A nanobody against a pyruvate/ketoisovalerate oxidoreductase domain

The target was a pyruvate/ketoisovalerate oxidoreductase catalytic domain-containing protein from the PVC group of bacteria.

Target sequence: MSNVTNVKFAGLGGQGILTCTDILGRVVFDLGNDVKKAEVHGMSQRGGAITSDLRYGEKVLSPMIPVGAADYLVVLGDDQIDVNKHHMKAGGILVKPSDFDADKLSNKRTLNVALLGALSKHMDFTVEQWMDAIRAQFPERLVDVNEQAFLLGRGEGAD

The site lay mainly on helices near the target's C-terminus and on the tail that followed them, a surface rich in acidic residues with a few nonpolar ones among them. The binder was a nanobody (VHH).

Starting binder sequence: EVQLVESGGGLVQPGGSLRLSCAASGFTFSDYGMSWVRQAPGKGLEWIGRIYGAGLTVYNPSLQSLVTISRDNSKNTLYLQMNSLRAEDTATYYCARGGGLRGLDADYWGQGTTVTVSS

Structure prediction before any mutation:
């Protein structure tokens, strides 16, 4: 029986959470995985808490990650850890902005892609596979700053 | 019109150092990642490294200890510093804009500058 990998992104509206699931979804889909996504909004639609689930594997039967079943929890702010940590399975991996020097981002709106960079260290995808998905996601003018953010979050490249 | 013009090539002795420049015009330089690529006589293209708009660099691991890429966005200029040069570093050196990580599919290329490493 093939395993399903469960990735939950959590943060606030306007932080680009859907962009994260779109990029990761493209990476894993291009590698032949079945992929399902789900988004959950909190009480407020603007500035409120949201989560976005991405599940991938050989066969994925439903889009939502059961409570306590996330293999990876990616928070777009360290203040989102406590309210979301119950989603993570025992021994799951937490990815957060304090895992890298977010102050070095040349564009603060690229924090979401930098978090994908930090997440990518725990996954068996090549940097080229991630970069292909990033280039597909953004207009040409925004590709450079997002690729740099990814590398910053991954801890690769030199100043 | 996008233009990339390399300079600084020439004859250098083994063990020597050389700094190449690439003058860019016709686009917003700071918005684009730039690559250095070289081609030795009779060989294919070899990617040297890439520098992103805000200065982060990624190098070909086989060349990482020998080269340094930098940029001055206020002067629209890309640089390649090469040290401890060997005969096998004899090549035409190109700057390139855009493309994937390794830059071999870049959309704009300079005409190149030739470096010859010889006694």
């Amino acid at each position: 029986m093939s395993n399903v990998t469960n990735v939950k992104f959590a943060g606030l509206g306007g932080q680009g959470i859907l962009t994260c699931t779109d990029i990761l979804g493209r990476v894993v889909f291009d590698l032949g995985n079945d992929v399902k996504k789900a988004e959950v909004h909190g009480m407020s639609q603007r500035g409120g808490a949201i989560t976005s689930d991405l599940r991938y594997g050989e066969k994925v039967l439903s889009p939502m990650i059961p409570v306590g079943a996330a293999d990876y929890l990616v928070v777009l702010g360290d203040d989102q850890i406590d309210v979301n940590k119950h989603h993570m399975k025992a021994g799951g991996i937490l990815v957060k902005p304090s895992d890298f020097d977010a102050d070095k981002l040349s564009n603060k709106r690229t924090l979401n892609v930098a978090l994908l960079g930090a997440l990518s260290k725990h996954m068996d995808f090549t940097v080229e596979q991630w970069m292909d998905a990033i280039r597909a996601q953004f207009p040409e003018r925004l590709v450079d700053v997002n690729e740099q953010a990814f590398l910053l979050g991954r801890g690769e490249g030199a100043d | 019109e996008v233009q990339l013009v390399e300079s600084g090539g020439g004859l250098v002795q083994p063990g020597g150092s050389l700094r190449l420049s690439c003058a860019a015009s016709g686009f917003t330089f700071s918005d684009y990642g730039m690559s250095w690529v070289r081609q030795a006589p009779g060989k294919g293209l070899e990617w040297i490294g890439r520098i992103y708009g805000a200065g982060l660099t990624v190098y070909n691991p086989s060349l990482q200890s020998l080269v340094t890429i930098s940029r001055d966005n206020s002067k629209n200029t890309l640089y390649l510093q090469m040290n401890s040069l060997r005969a096998e570093d004899t090549a035409t050196y190109y700057c390139a804009r855009g493309g994937g990580l390794r830059g071999l599919d870049a959309d704009y290329w300079g005409q190149g500058t030739t470096v010859t490493v010889s006694s």

Residues are numbered sequentially along each chain, not by an antibody scheme. All structures and changes in binding described here were predicted by computation, and none was observed in an experiment.

In the starting complex, the binder's CDR1 met target E140 and D144, while CDR2 ran along the target helix from D144 to L151 and reached the tail at G157 and A158. In CDR3, R97 and R102 formed salt bridges with target E140 and E128, respectively. This design was the first running best, and each mutant was made from the running best and compared with it.

1. When the binder underwent L101Q in CDR3, its complex with the target was predicted to form less readily. The leucine had only grazed target V127, E128 and R135, and the glutamine did likewise, also brushing L151. So small a change in contacts explained little, although a polar amide may have been less suited than leucine to the neighbourhood of V127 and L151. The replacement was dropped.

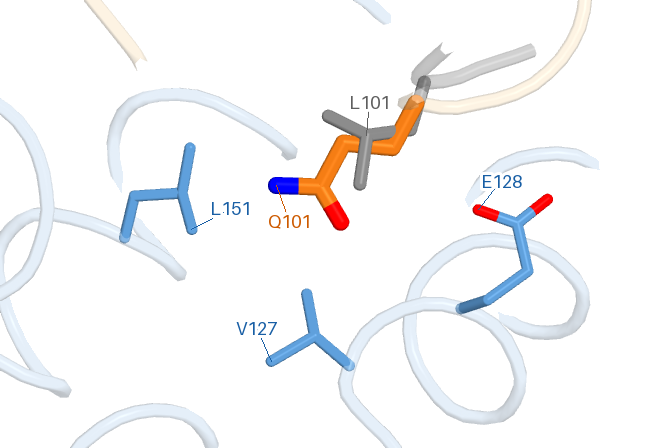
Binder L101Q beside target V127, E128 and L151, with the old side chain in gray, the new one in orange and target residues in blue. In every panel, a dashed line is a polar contact in that particular model; the text goes by what most predictions agree on, which may be fewer bonds.

2. For the G53E mutant in CDR2, the modelled interface bound far worse. The glycine backbone had hydrogen-bonded to target D144, whereas the mutant could not be placed reliably on the target. A glutamate here would probably crowd that close approach and bring one carboxylate up against another. Glycine stayed.

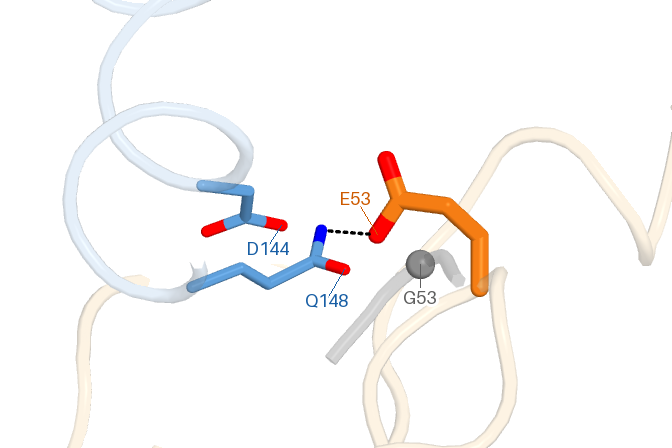
Binder G53E with target D144 and Q148.

3. As for G100E in CDR3, the binder ended up with far weaker predicted binding. The glycine had made only glancing contact with target R135, and no dependable arrangement emerged for the mutant. Although glutamate could in principle pair with that arginine, the loop may have needed glycine's small size or flexibility, or the acidic surroundings may have repelled the new charge. The running best was unchanged.

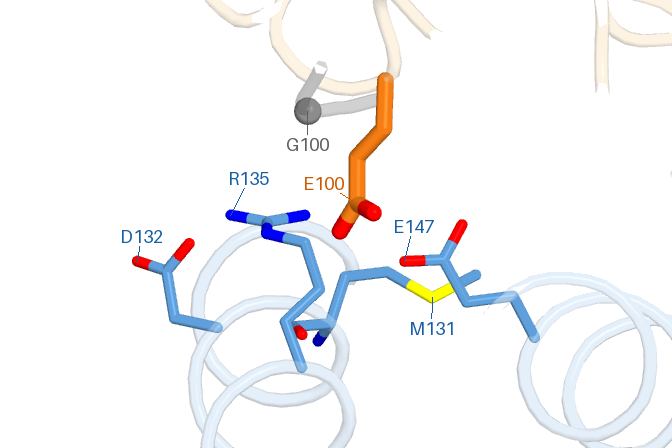
Binder G100E, laid onto the earlier design's pose, with target M131, D132, R135 and E147.

4. In the calculations, L56N in CDR2 appeared to compromise binding severely. The leucine had rested against target Q148, L151 and G157, where the helix gave way to the tail, and with asparagine the binder's position became uncertain. The two side chains are broadly similar in size, so the loss of nonpolar surface was the likelier cause. Leucine was retained.

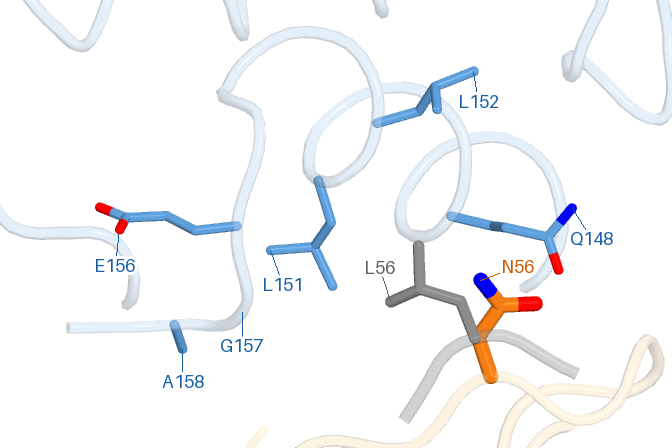
Binder L56N among target Q148, L151, L152, E156, G157 and A158.

5. With Y52S in CDR2, the complex was predicted to form far less readily. The tyrosine had lain across target D144, E147, Q148 and L151 and hydrogen-bonded to E147. The mutant gave no trustworthy structure and was discarded. Serine kept a hydroxyl but was presumably much too short to cover these turns of the helix.

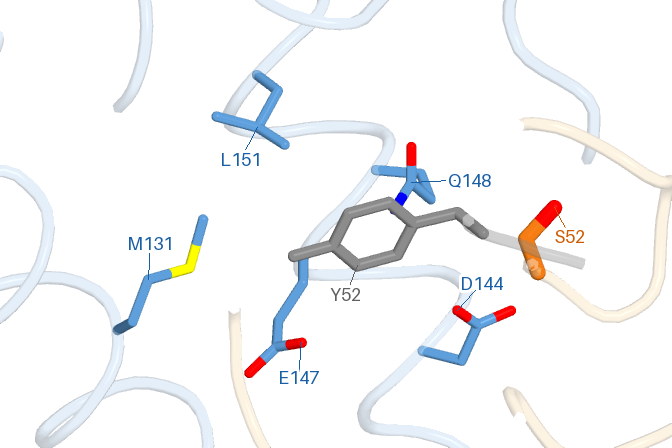
Binder Y52S with target M131, D144, E147, Q148 and L151.

6. For the Y52E mutant, computed binding at the interface was far worse, and tyrosine again stayed. The new contacts could not be assigned with confidence. A plausible reading was that the replacement both removed the ring's broad packing surface and set a negative charge beside target D144 and E147.

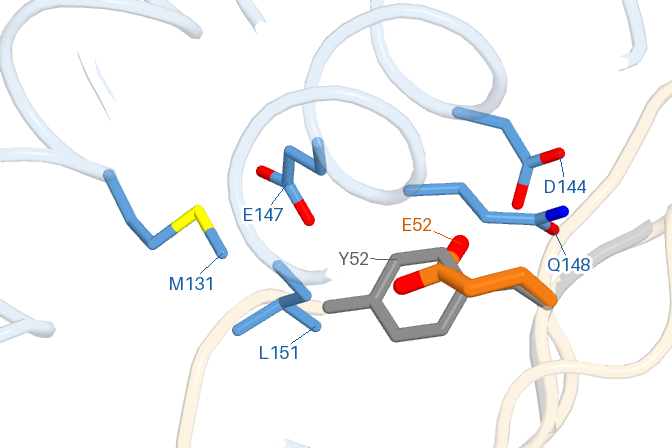
Binder Y52E, superimposed on the earlier design's pose, with target M131, D144, E147, Q148 and L151.

7. As for Y52H, the binder came out binding far worse in the prediction. No well-defined complex took the place of the one built around tyrosine, and the mutant was set aside. Histidine is aromatic but smaller and more polar, which suggested that a ring alone was not enough for this stretch of the target helix.

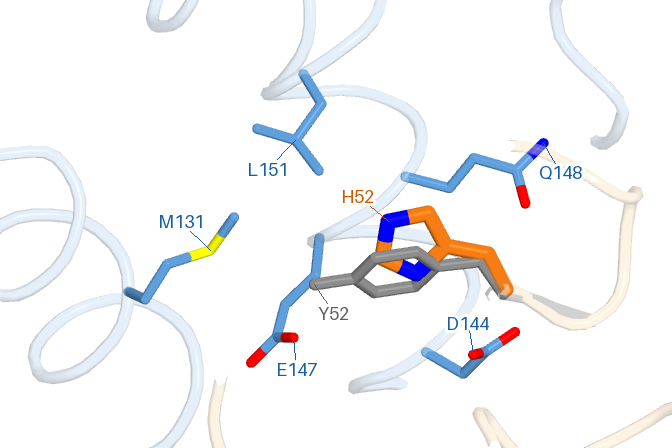
Binder Y52H, laid onto the earlier design's pose, with target M131, D144, E147, Q148 and L151.

8. According to the model, S30E in CDR1 appeared to be neutral. Serine and glutamate alike only skirted target D144, so the extra charge probably had room to point into solvent. Elsewhere, binder L101 gained packing against target M131, without evident benefit. The replacement was not carried forward.

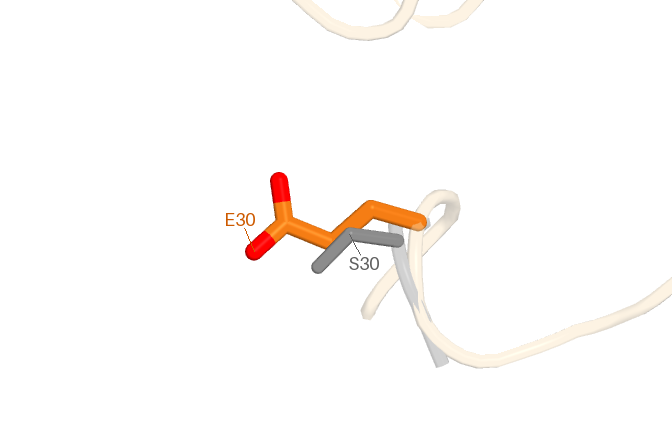
Binder S30E, with no target residue near enough to be drawn.

9. When the binder underwent G33A in CDR1, the modelled complex formed far less readily. The glycine backbone had hydrogen-bonded to target D144, and the mutant had no convincing placement. Even a methyl group may have disturbed the fit of the surrounding residues or the shape of the loop. Glycine was kept.

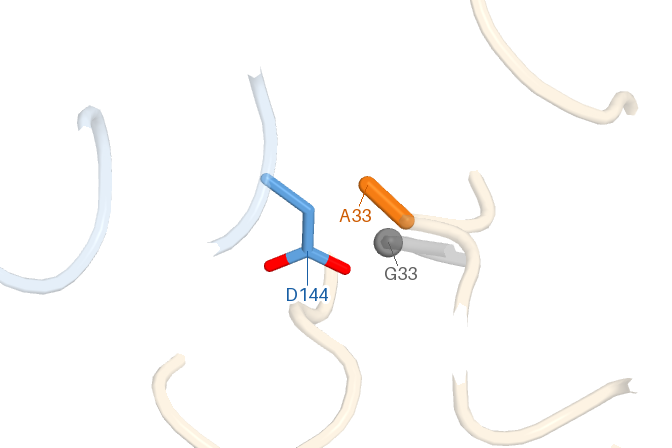
Binder G33A with target D144.

10. For the D107I mutant in CDR3, the interface was predicted to bind about as well as before. The aspartate had sat close to the like charge of target E140, while isoleucine made no lasting contact with the target. Binder Y32 gained packing against target R141, but binder T57 lost its hydrogen bonds to target A158. Those losses may have offset any relief of repulsion, and the starting design remained the running best.

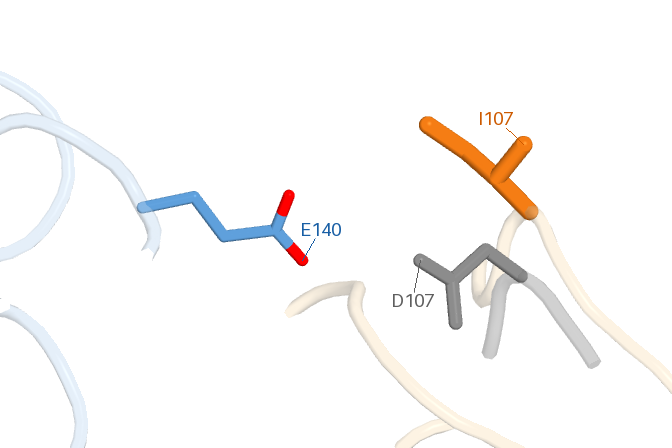
Binder D107I with target E140.

11. As for Y52F, the binder ended up with much the same computed binding. Phenylalanine still covered target D144, E147, Q148 and L151, although the hydrogen bond to E147 disappeared, as did those from binder T57 to target A158. Set beside serine, glutamate and histidine, this implied that the large, mostly nonpolar ring mattered more than the hydroxyl. With nothing gained, tyrosine stayed.

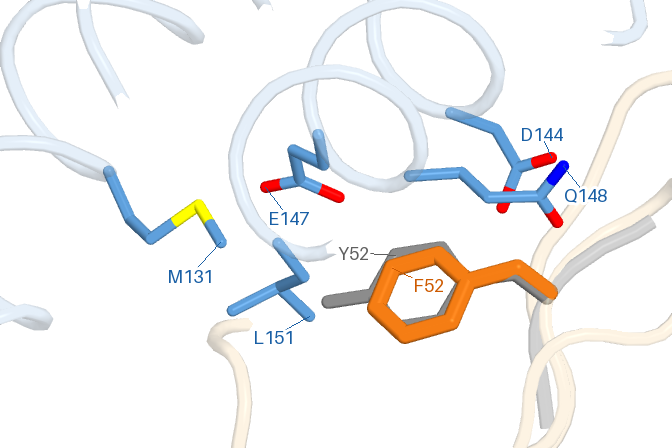
Binder Y52F with target M131, D144, E147, Q148 and L151.

12. In the calculations, T57R in CDR2 appeared to boost binding. Arginine preserved the main-chain hydrogen bond with target A158 but lost threonine's additional bond to that residue's backbone, so the contacts at this position did not explain the gain. A positive charge may have been favored near target E156, D159 and the chain's end. This mutant became the running best.

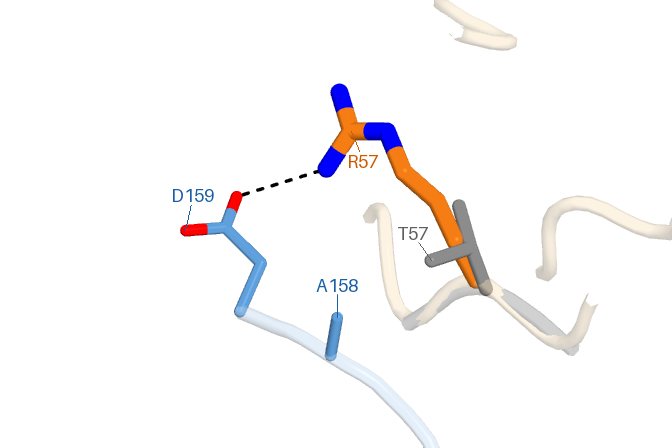
Binder T57R with target A158 and D159.

13. With Y32N in CDR1, made on the design carrying R57, the complex was expected to form about as readily. The tyrosine had leaned on target E140, whereas asparagine merely brushed D144. The ring's contact therefore seemed dispensable, unlike that of binder Y52. The replacement was not adopted.

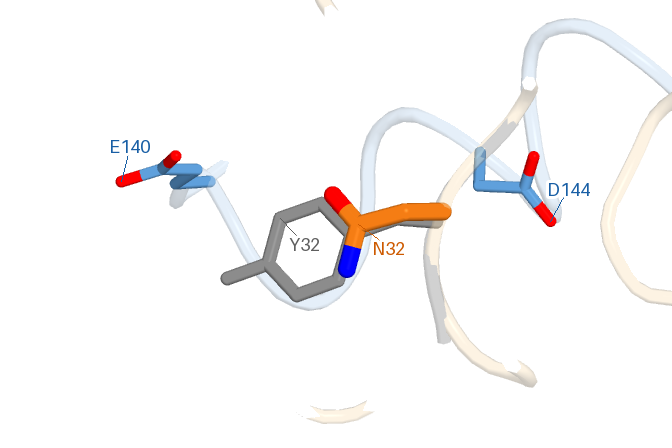
Binder Y32N with target E140 and D144.

14. For the G33K mutant, the modelled interface bound far worse. Lysine kept the backbone hydrogen bond to target D144, packed against that residue and formed salt bridges with D144 and E147. However, binder Y32 lost its packing with target E140, binder Y52 lost its packing with D144, and a salt bridge in the running best between binder R50 and target E147 was broken. As with alanine, a side chain here apparently upset the local fit, at a cost the new ion pairs did not repay. Glycine remained.

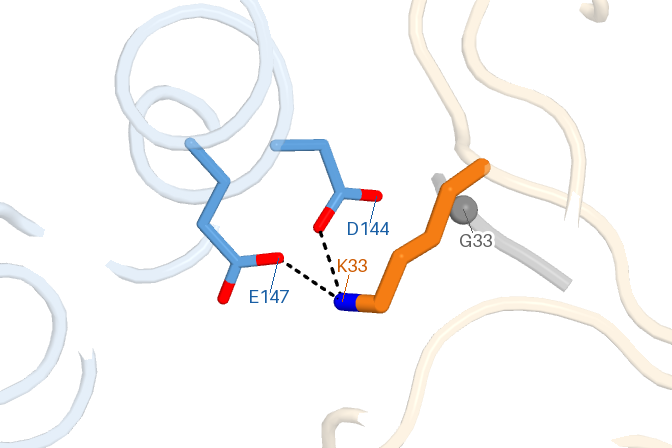
Binder G33K with target D144 and E147.

15. As for L101F in CDR3, the binder ended up with better predicted binding. In the running best, leucine had packed against target M131 alone, while phenylalanine spread over V127, E128, M131 and L151. The larger nonpolar side chain probably covered this patch between the helices more fully, a reading consistent with the poorer result for polar glutamine. The mutant, carrying both T57R and L101F, became the running best.

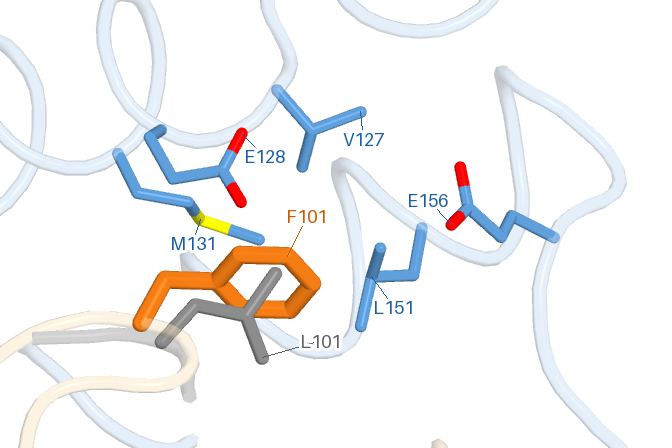
Binder L101F among target V127, E128, M131, L151 and E156.

16. According to the model, Y52M appeared to compromise binding. Methionine reached the same target residues as tyrosine, D144, E147, Q148 and L151, but made no hydrogen bond to E147. Because phenylalanine had lost that bond without penalty, the likelier shortcoming was that a flexible chain fitted the helix less well than a flat, rigid ring. The running best kept its tyrosine.

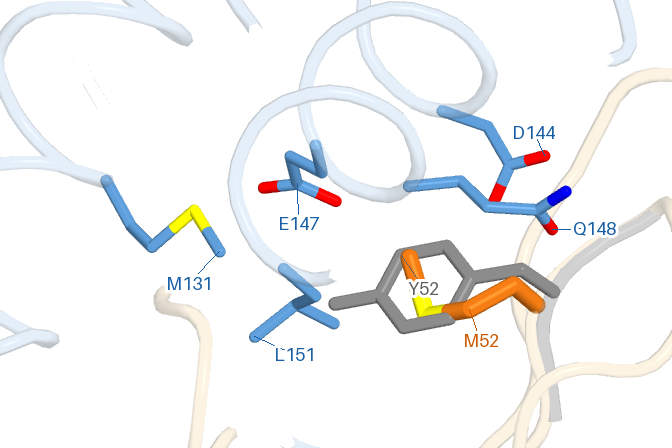
Binder Y52M with target M131, D144, E147, Q148 and L151.

17. When the binder underwent D31S in CDR1, its complex was predicted to form about as readily as before. Both residues made only marginal contact with target D144. Removing a negative charge might have helped against an acidic site, but this position was apparently too peripheral for it to matter. The replacement was left out.

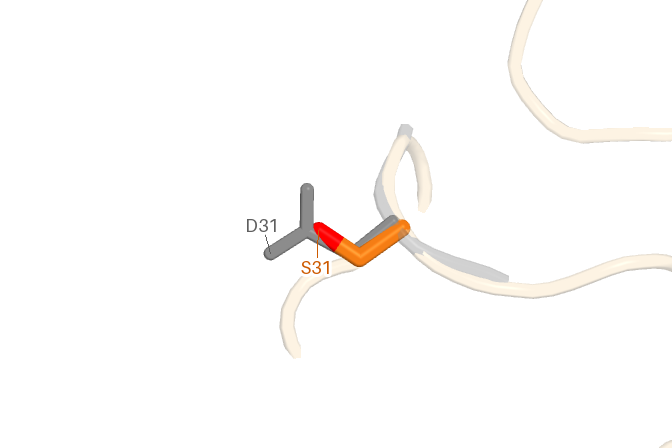
Binder D31S, with no target residue close enough to be shown.

The best design overall carried T57R and L101F. It was predicted to bind far better than the starting design, and its interface was modelled with confidence.

Final binder sequence: EVQLVESGGGLVQPGGSLRLSCAASGFTFSDYGMSWVRQAPGKGLEWIGRIYGAGLRVYNPSLQSLVTISRDNSKNTLYLQMNSLRAEDTATYYCARGGGFRGLDADYWGQGTTVTVSS

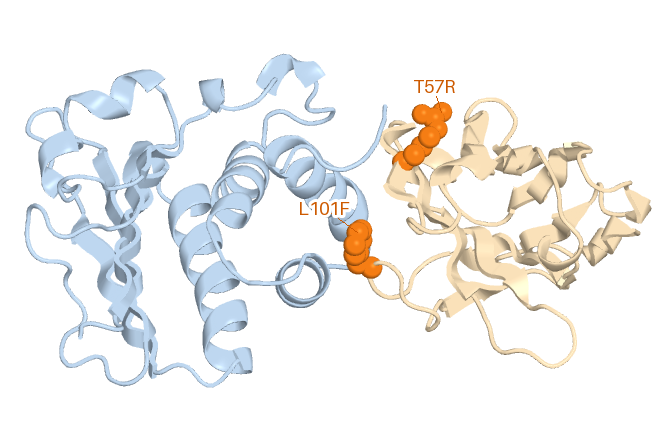
The whole final complex, with the target in pale blue, the binder in pale orange and the side chains changed by T57R and L101F as orange spheres.

The predictions favored a binder that laid nonpolar side chains on the target helices around L151. Binder position 52 was best served by tyrosine or phenylalanine, with methionine a poorer substitute and serine, glutamate and histidine far poorer. Position 56 preferred leucine to asparagine against target Q148, L151 and G157. At position 101, phenylalanine gave the best result of the residues tried, spanning target V127, E128, M131 and L151.

Around this core, the favored design met the target's acids with arginines. Binder R50 paired with target E147, R97 with E140, and R102 with E156 in place of its original partner E128, although none of these arginines was tested by replacement. Arginine was preferred to threonine at binder position 57, where in the final complex it hydrogen-bonded to the backbone of target A158 and D159. The replacements tried at binder positions 30, 31, 32 and 107 made little predicted difference.

The predictions also favored keeping glycine at binder positions 33 and 53, whose backbones bonded to target D144, and at position 100, although only glutamate was tried at 53 and 100. They argued against new acids in the central contacts, against polar substitutes for the nonpolar packing residues, and against a side chain at position 33, even one whose charge complemented the target.